# Side-chain swaps in a minibinder against a YdhG-like domain

The surface that this binder covered on its target, a YdhG-like domain-containing protein, was built from helices and adjoining loops. A helical stretch near the start of the target chain offered alanine, leucine and threonine side chains, with glutamates toward one end and a histidine toward the other. Beside it, a loop from much later in the chain presented backbone groups and an aspartate, then led into a helix bearing a methionine and an arginine.

Target sequence: MLRDIDAWFENKSEPAKGCLLAMRTLLVHYNPHITEAWKYRMPFYCYDGKMCCYLWTDKKTGQPYLGIVEGKNIHHPLLQPGERARMSILPLSPAADLPMDTLREILDKMLRWYETAAKKRLK

Starting binder sequence: MSLLEKLKDELIQLIQRIGRIRFKLGPKISKEIAKEISRISYRIIKSLQRLAFRLMEIERRRKEE

Predicted complex (target, then binder):
Amino acid sequence: MLRDIDAWFENKSEPAKGCLLAMRTLLVHYNPHITEAWKYRMPFYCYDGKMCCYLWTDKKTGQPYLGIVEGKNIHHPLLQPGERARMSILPLSPAADLPMDTLREILDKMLRWYETAAKKRLK
Amino acid sequence: MSLLEKLKDELIQLIQRIGRIRFKLGPKISKEIAKEISRISYRIIKSLQRLAFRLMEIERRRKEE
């Protein structure tokens, strides 16, 4: 019996499915503080329990994208406005290899923001 | 970037590339053959994910010493 999060990935059509499975593998092991969670019927990736990014697809086109929860605080030229004002997205092209350098730039900036917030709370 | 991190990146890319191959082949082959390719591709993807996970665990443990 598949968990809801596993079913979400398994029910995607190619070529988006492969892109999302690759992203899942990258995100879940990117940093020891990141955990995968099923929230709002979406796959979320949390830094010490705080939501930081998610995977989704455009409802009209099926295009996969990486969503950034703190998009207003994390700046990168390839991030676009998301559905909510504070969030941003990185669209992913399933016709090309994953943009690993871009992904690292964005994810590292995102994680530095969360690391700084965590240190501030410990003071 | 370490050799192990480069290997992890290549395994992640391979997962995505399998999806593109399946998409390009899907309309050109019979439905029966497409189902078999999907079953085999799924097993390959799960094995690659397991290998990437294992490599990340080895790297994490070596850093903790």

The binder had 65 residues and met the target with two helices. All structures and effects on binding described here were computed, and none was measured in an experiment. Each design made one swap in the baseline, meaning the best binder up to that point, which at first was the starting sequence.

## Design 1: p.Arg20Lys

Grafting p.Arg20Lys onto the baseline greatly loosened its predicted grip on the target. Arg20, on the binder's first helix, had rested against target Pro94, Ala95 and Ala96, with a hydrogen bond to the Ala95 backbone and a salt bridge to Asp97. The lysine variant could not be placed reliably and was dropped. Lysine keeps the charge but lacks arginine's broad guanidinium group, which may have been needed to engage the backbone and aspartate together.

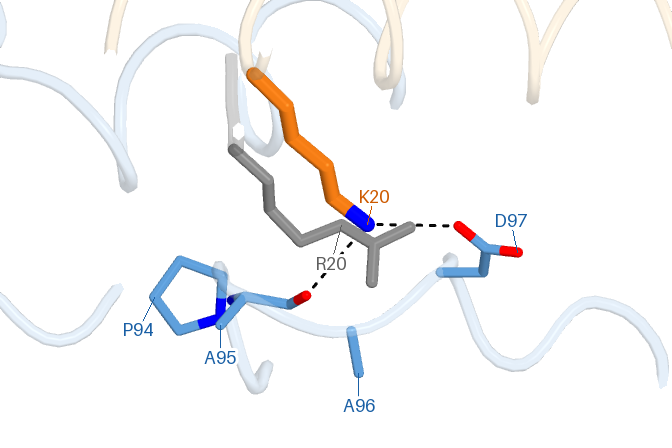
The p.Arg20Lys swap beside target Pro94, Ala95, Ala96 and Asp97, with the old side chain gray, the new one orange and target residues blue. Here and below, any dashes link polar atoms that lie close in one sampled model; a bond that most other predictions lack is treated as absent in the text.

## Design 2: p.Phe23Pro

The complex bearing p.Phe23Pro was predicted to be far looser than the baseline's. Binder Phe23, further along the first helix, had lain against target Glu14 and Pro15, but with proline no dependable binding arrangement emerged. Proline lacks the backbone amide hydrogen that helices use, so it may have distorted the helix itself. Phenylalanine stayed.

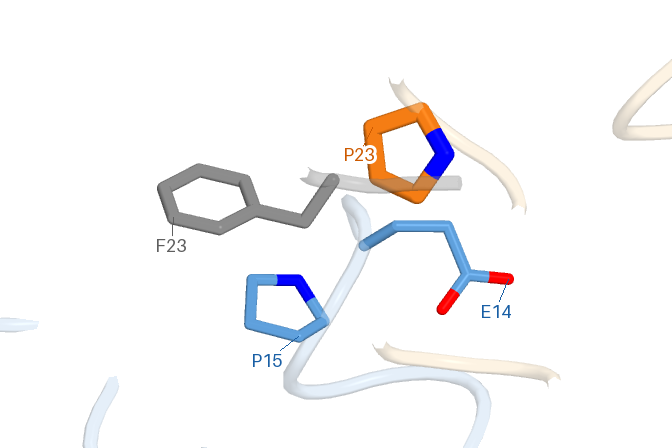
The p.Phe23Pro swap beside target Glu14 and Pro15.

## Design 3: p.Gln13Arg

Relative to the baseline, p.Gln13Arg was expected to bind worse. Gln13, on the binder's first helix, had touched target Asp97 and Leu98 and hydrogen-bonded to the Leu98 backbone. Although arginine could in principle pair with the aspartate, the variant's position on the target was uncertain. The longer side chain perhaps fitted poorly where glutamine had reached the backbone, and the swap was discarded.

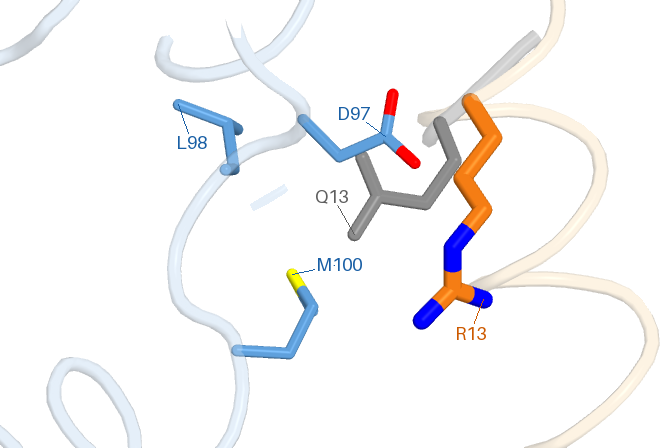
The p.Gln13Arg swap with target Asp97, Leu98 and Met100.

## Design 4: p.Phe23Asn

Introducing p.Phe23Asn left the baseline's modelled grip about the same. Asparagine met target Glu14 and Pro15, as phenylalanine had. This suggested that the aromatic ring was dispensable and that proline's trouble had come from its effect on the backbone. With no clear gain, the baseline kept Phe23.

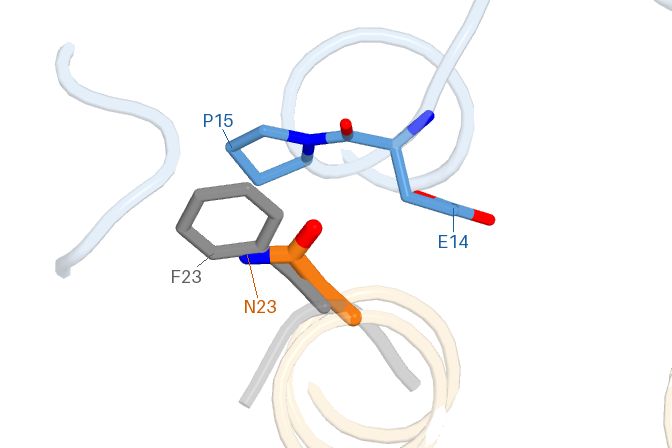
The p.Phe23Asn swap beside target Glu14 and Pro15.

## Design 5: p.Asp9Asn

With p.Asp9Asn, the computed complex was looser than with the baseline. Asp9, on the binder's first helix, had leaned on target Met100 and formed a salt bridge with target Arg104. Asparagine preserved the methionine contact but lost the bridge. Because these side chains are nearly the same size, the missing negative charge was the likely cause. Aspartate was retained.

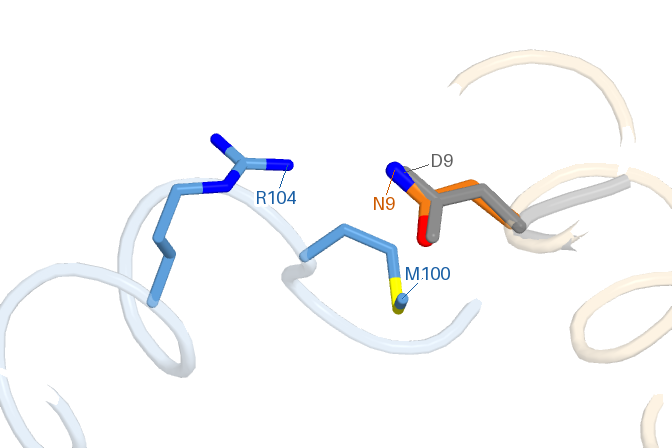
The p.Asp9Asn swap with target Met100 and Arg104.

## Design 6: p.Arg20Glu

Compared with the baseline, p.Arg20Glu was predicted to bind far worse, and it was set aside. No trustworthy model of the complex emerged. Glutamate cannot donate arginine's hydrogen bond to the target Ala95 backbone, and it would probably repel target Asp97. Taken with the lysine result, this suggested that the loop favored arginine's shape and hydrogen bonding as well as its charge.

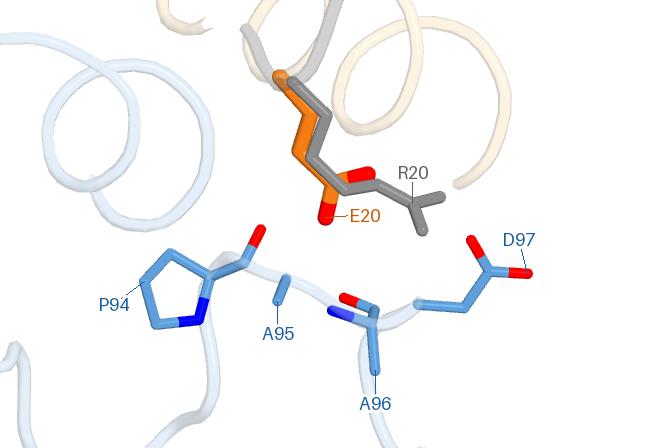
The p.Arg20Glu variant laid onto the baseline's pose, with target Pro94, Ala95, Ala96 and Asp97.

## Design 7: p.Ile12Gln

Placing p.Ile12Gln in the baseline sharply weakened its predicted hold. Ile12, on the binder's first helix, had nestled against target Ala22, Thr25 and Leu26, a largely nonpolar patch. The glutamine variant had no well-defined placement and was rejected. Burying an amide without hydrogen-bond partners costs favorable interactions with water, which could account for the loss.

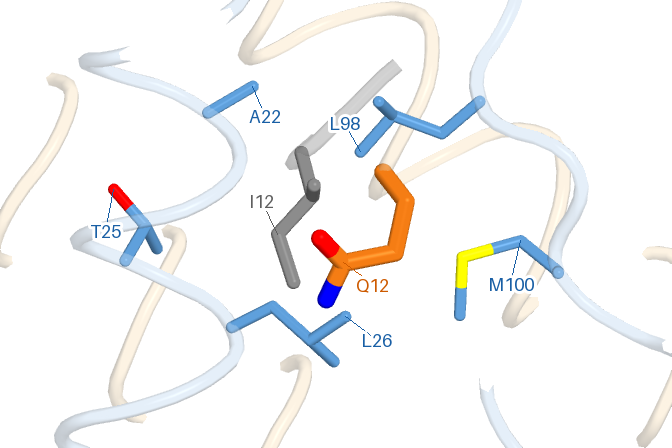
The p.Ile12Gln swap among target Ala22, Thr25, Leu26, Leu98 and Met100.

## Design 8: p.Ile12Tyr

The binder bearing p.Ile12Tyr was expected to form a much looser complex than the baseline. Isoleucine's fit against target Ala22, Thr25 and Leu26 again gave way to an uncertain arrangement. Tyrosine has ample nonpolar surface, but its ring and hydroxyl were probably too bulky here. Both swaps at this position pointed toward a compact hydrophobic side chain, and Ile12 remained.

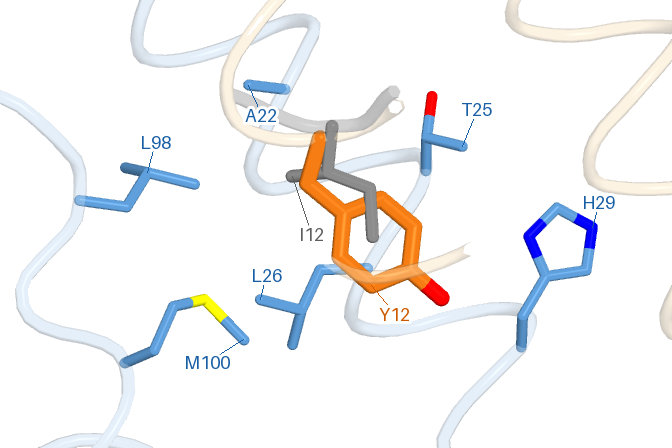
The p.Ile12Tyr swap among target Ala22, Thr25, Leu26, His29, Leu98 and Met100.

## Design 9: p.Gly19Arg

Against the baseline, p.Gly19Arg was computed to bind far worse. Gly19, on the binder's first helix, had only grazed target Glu14, Pro15 and Gly18, and the arginine variant could not be positioned with confidence. A glycine with little contact can mark a place where two proteins approach too closely for a large side chain, so crowding was a plausible cause. Glycine stayed.

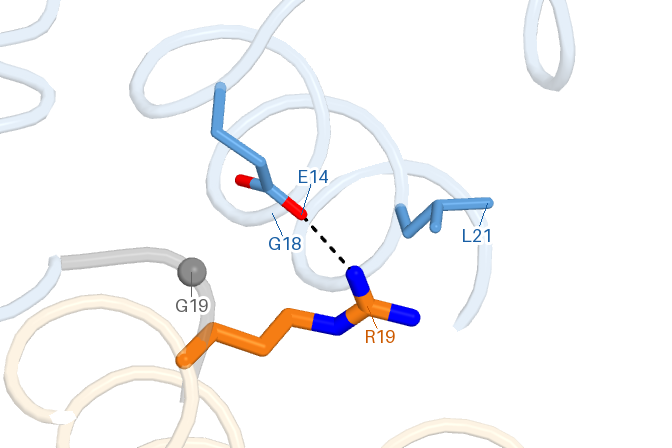
The p.Gly19Arg swap with target Glu14, Gly18 and Leu21.

## Design 10: p.Arg22Tyr

Grafting p.Arg22Tyr onto the baseline loosened its modelled grip. Arg22, on the binder's first helix, had lain against target Glu14 and formed a salt bridge with it, despite the nearby positive charge of target Lys17. Tyrosine yielded no reliable complex and was not kept. Any relief from repulsion was apparently outweighed by losing the charge pair.

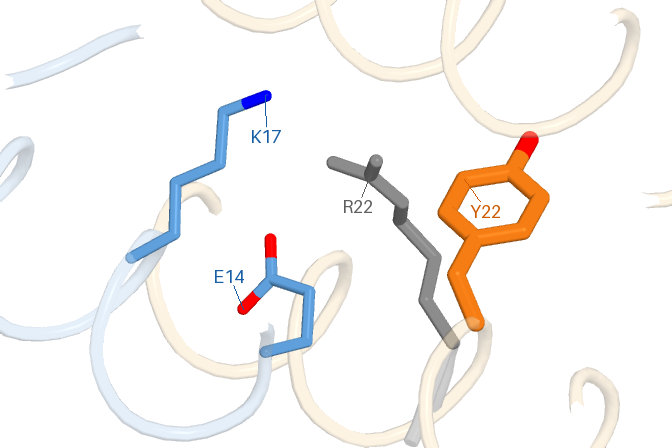
The p.Arg22Tyr swap beside target Glu14 and Lys17.

## Design 11: p.Phe53Lys

The complex bearing p.Phe53Lys was predicted to be tighter than the baseline's. Phe53, on the binder's second helix, had rested on target His29, and lysine did the same, so the contacts did not explain the gain. Possibly lysine's hydrocarbon stem preserved the packing while its charged tip better suited the surrounding water. This design became the baseline.

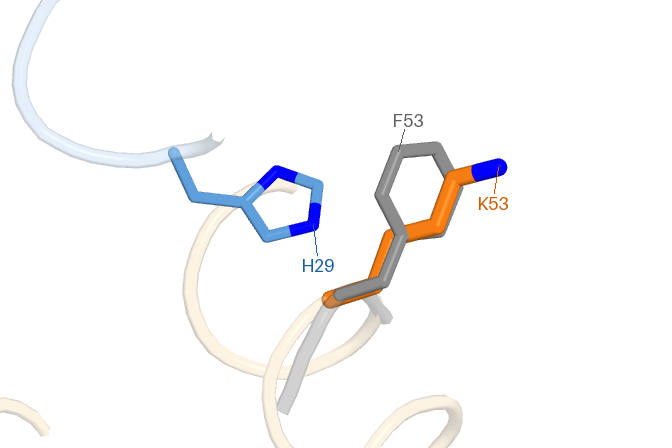
The p.Phe53Lys swap beside target His29.

## Design 12: p.Arg17Asn

Relative to the new baseline, p.Arg17Asn was expected to bind worse. Arg17, on the binder's first helix, had formed a salt bridge with target Asp97, which the shorter, neutral asparagine scarcely reached.

Its neighbors also adjusted. Binder Gln13 gained a hydrogen bond to target Asp97 but stopped packing against Leu98. Binder Arg20 gained a hydrogen bond to the target Pro94 backbone but lost its packing against Pro94 and Ala95. The new bonds apparently did not repay the losses, and Arg17 was retained.

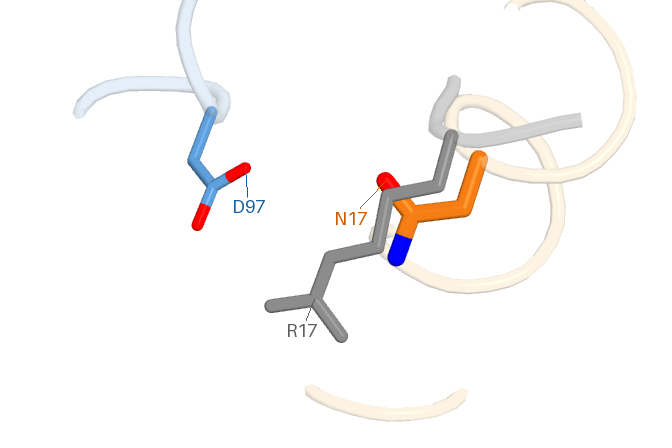
The p.Arg17Asn swap beside target Asp97.

## Design 13: p.Arg60Phe

Adding p.Arg60Phe to the baseline greatly strengthened its predicted grip. Arg60, late in the binder's second helix, had made no lasting contact with the target, whereas phenylalanine settled against target Asn31 and Pro32. Aromatic rings often pack well against proline, and this one probably helped by extending the interface onto that loop.

Elsewhere, binder Met56 gained contact with target Pro32, binder Met1 reached target Arg104, and binder Lys8 hydrogen-bonded to the target His29 backbone, while binder Arg20 lost its packing against target Pro94. The benefit may therefore have been spread beyond the ring itself. This design, carrying Lys53 and Phe60, became the baseline.

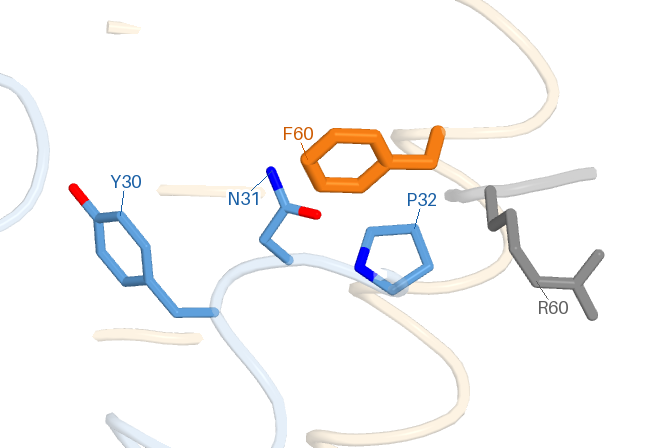
The p.Arg60Phe swap with target Tyr30, Asn31 and Pro32.

## Design 14: p.Glu64Ala

With p.Glu64Ala, the modelled complex was far looser than with the baseline. Neither side chain at this position, near the end of the binder's second helix, touched the target consistently, so direct contacts offered no explanation. Binder Glu5 gained a salt bridge to target Arg104, while binder Met1 lost its contact with Arg104 and binder Lys8 lost its bond to the target His29 backbone. An indirect shift in how the helices sat was possible. Glutamate stayed.

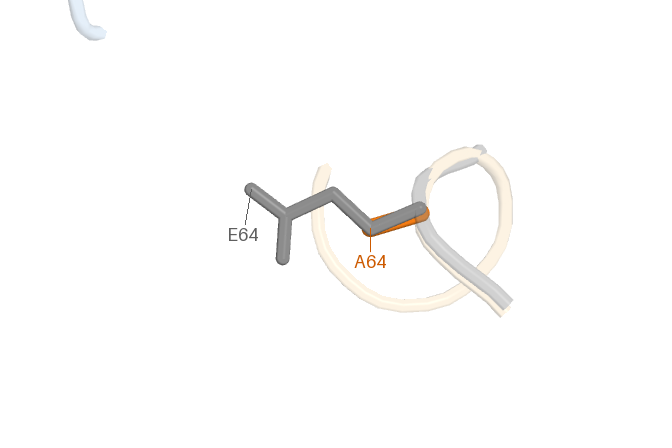
The p.Glu64Ala swap, with no target residue close enough to be drawn.

## Design 15: p.Tyr42Lys

Compared with the baseline, p.Tyr42Lys was predicted to bind worse. Tyr42, on the binder's second helix, had pressed against target Glu10, and lysine replaced that packing with a salt bridge. Binder Arg20 also moved its backbone hydrogen bond from target Ala95 to Ala96. Salt bridges compete with water for their charged groups, so this one may have been worth less than the ring's packing. Tyrosine was kept.

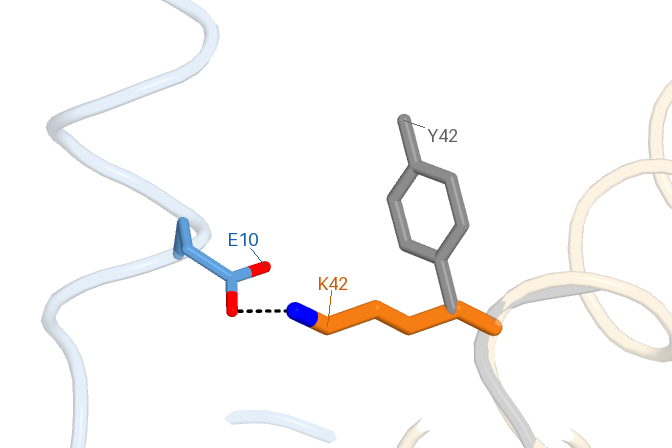
The p.Tyr42Lys swap beside target Glu10.

## Design 16: p.Arg22Val

Introducing p.Arg22Val severely weakened the baseline's computed hold, and the swap was dropped. Binder Arg22 had supplied packing and a salt bridge at target Glu14, whereas the valine variant had no convincing placement. Like tyrosine, valine removed the charge. It is also short and less favorable in helices, which may have added to the cost.

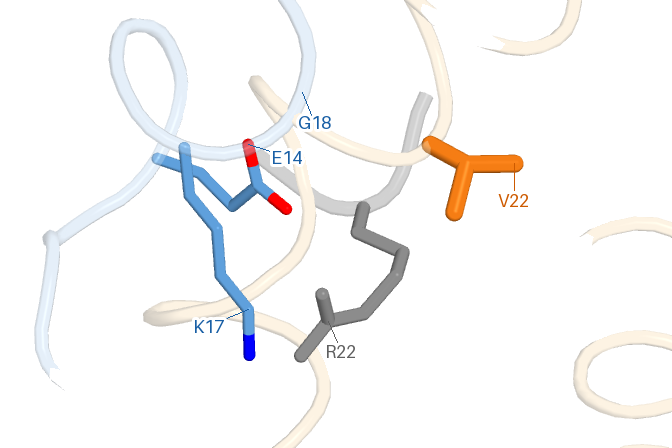
The p.Arg22Val variant laid onto the baseline's pose, with target Glu14, Lys17 and Gly18.

## The resulting binder

The best binder was design 13, carrying p.Phe53Lys + p.Arg60Phe. It was predicted to bind far better than the starting sequence, and its interface was modelled with confidence.

Final binder sequence: MSLLEKLKDELIQLIQRIGRIRFKLGPKISKEIAKEISRISYRIIKSLQRLAKRLMEIEFRRKEE

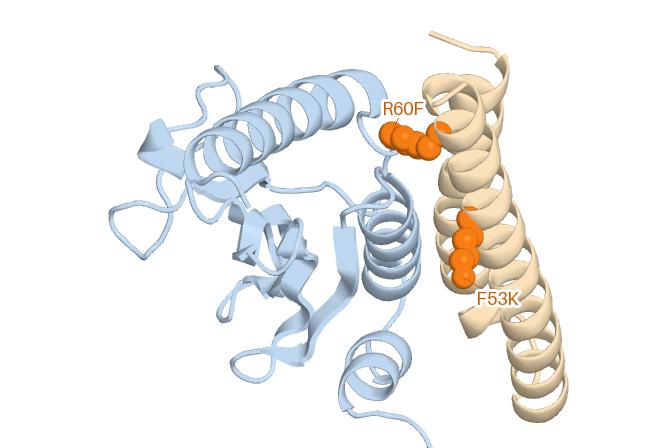
The whole final complex, with the target pale blue, the binder pale orange and the side chains of p.Phe53Lys + p.Arg60Phe as orange spheres.

## What this target wanted from a binder

On the binder's first helix, the predictions favored a compact hydrophobic Ile12 against target Ala22, Thr25 and Leu26, and a tiny Gly19 near target Gly18. Polar side chains surrounded them: binder Gln13 and Arg20 bonded to the backbone of the target loop, binder Arg17 and Arg20 paired with target Asp97, binder Asp9 with target Arg104, and binder Arg22 with target Glu14. Binder Ile15 and Gln16 also made contacts but were never varied.

On the second helix, the predictions favored tyrosine over lysine at position 42, lysine over phenylalanine at 53, and especially phenylalanine at 60, against target Asn31 and Pro32. Binder Gln49 and Met56 joined the interface but went untested.

The predictions argued against removing the existing charge pairs, substituting even lysine for binder Arg20, placing polar or bulky residues at binder position 12, or crowding position 19. Position 23 tolerated asparagine but not proline. They also favored keeping binder Glu64, even though it had no steady hold on the target.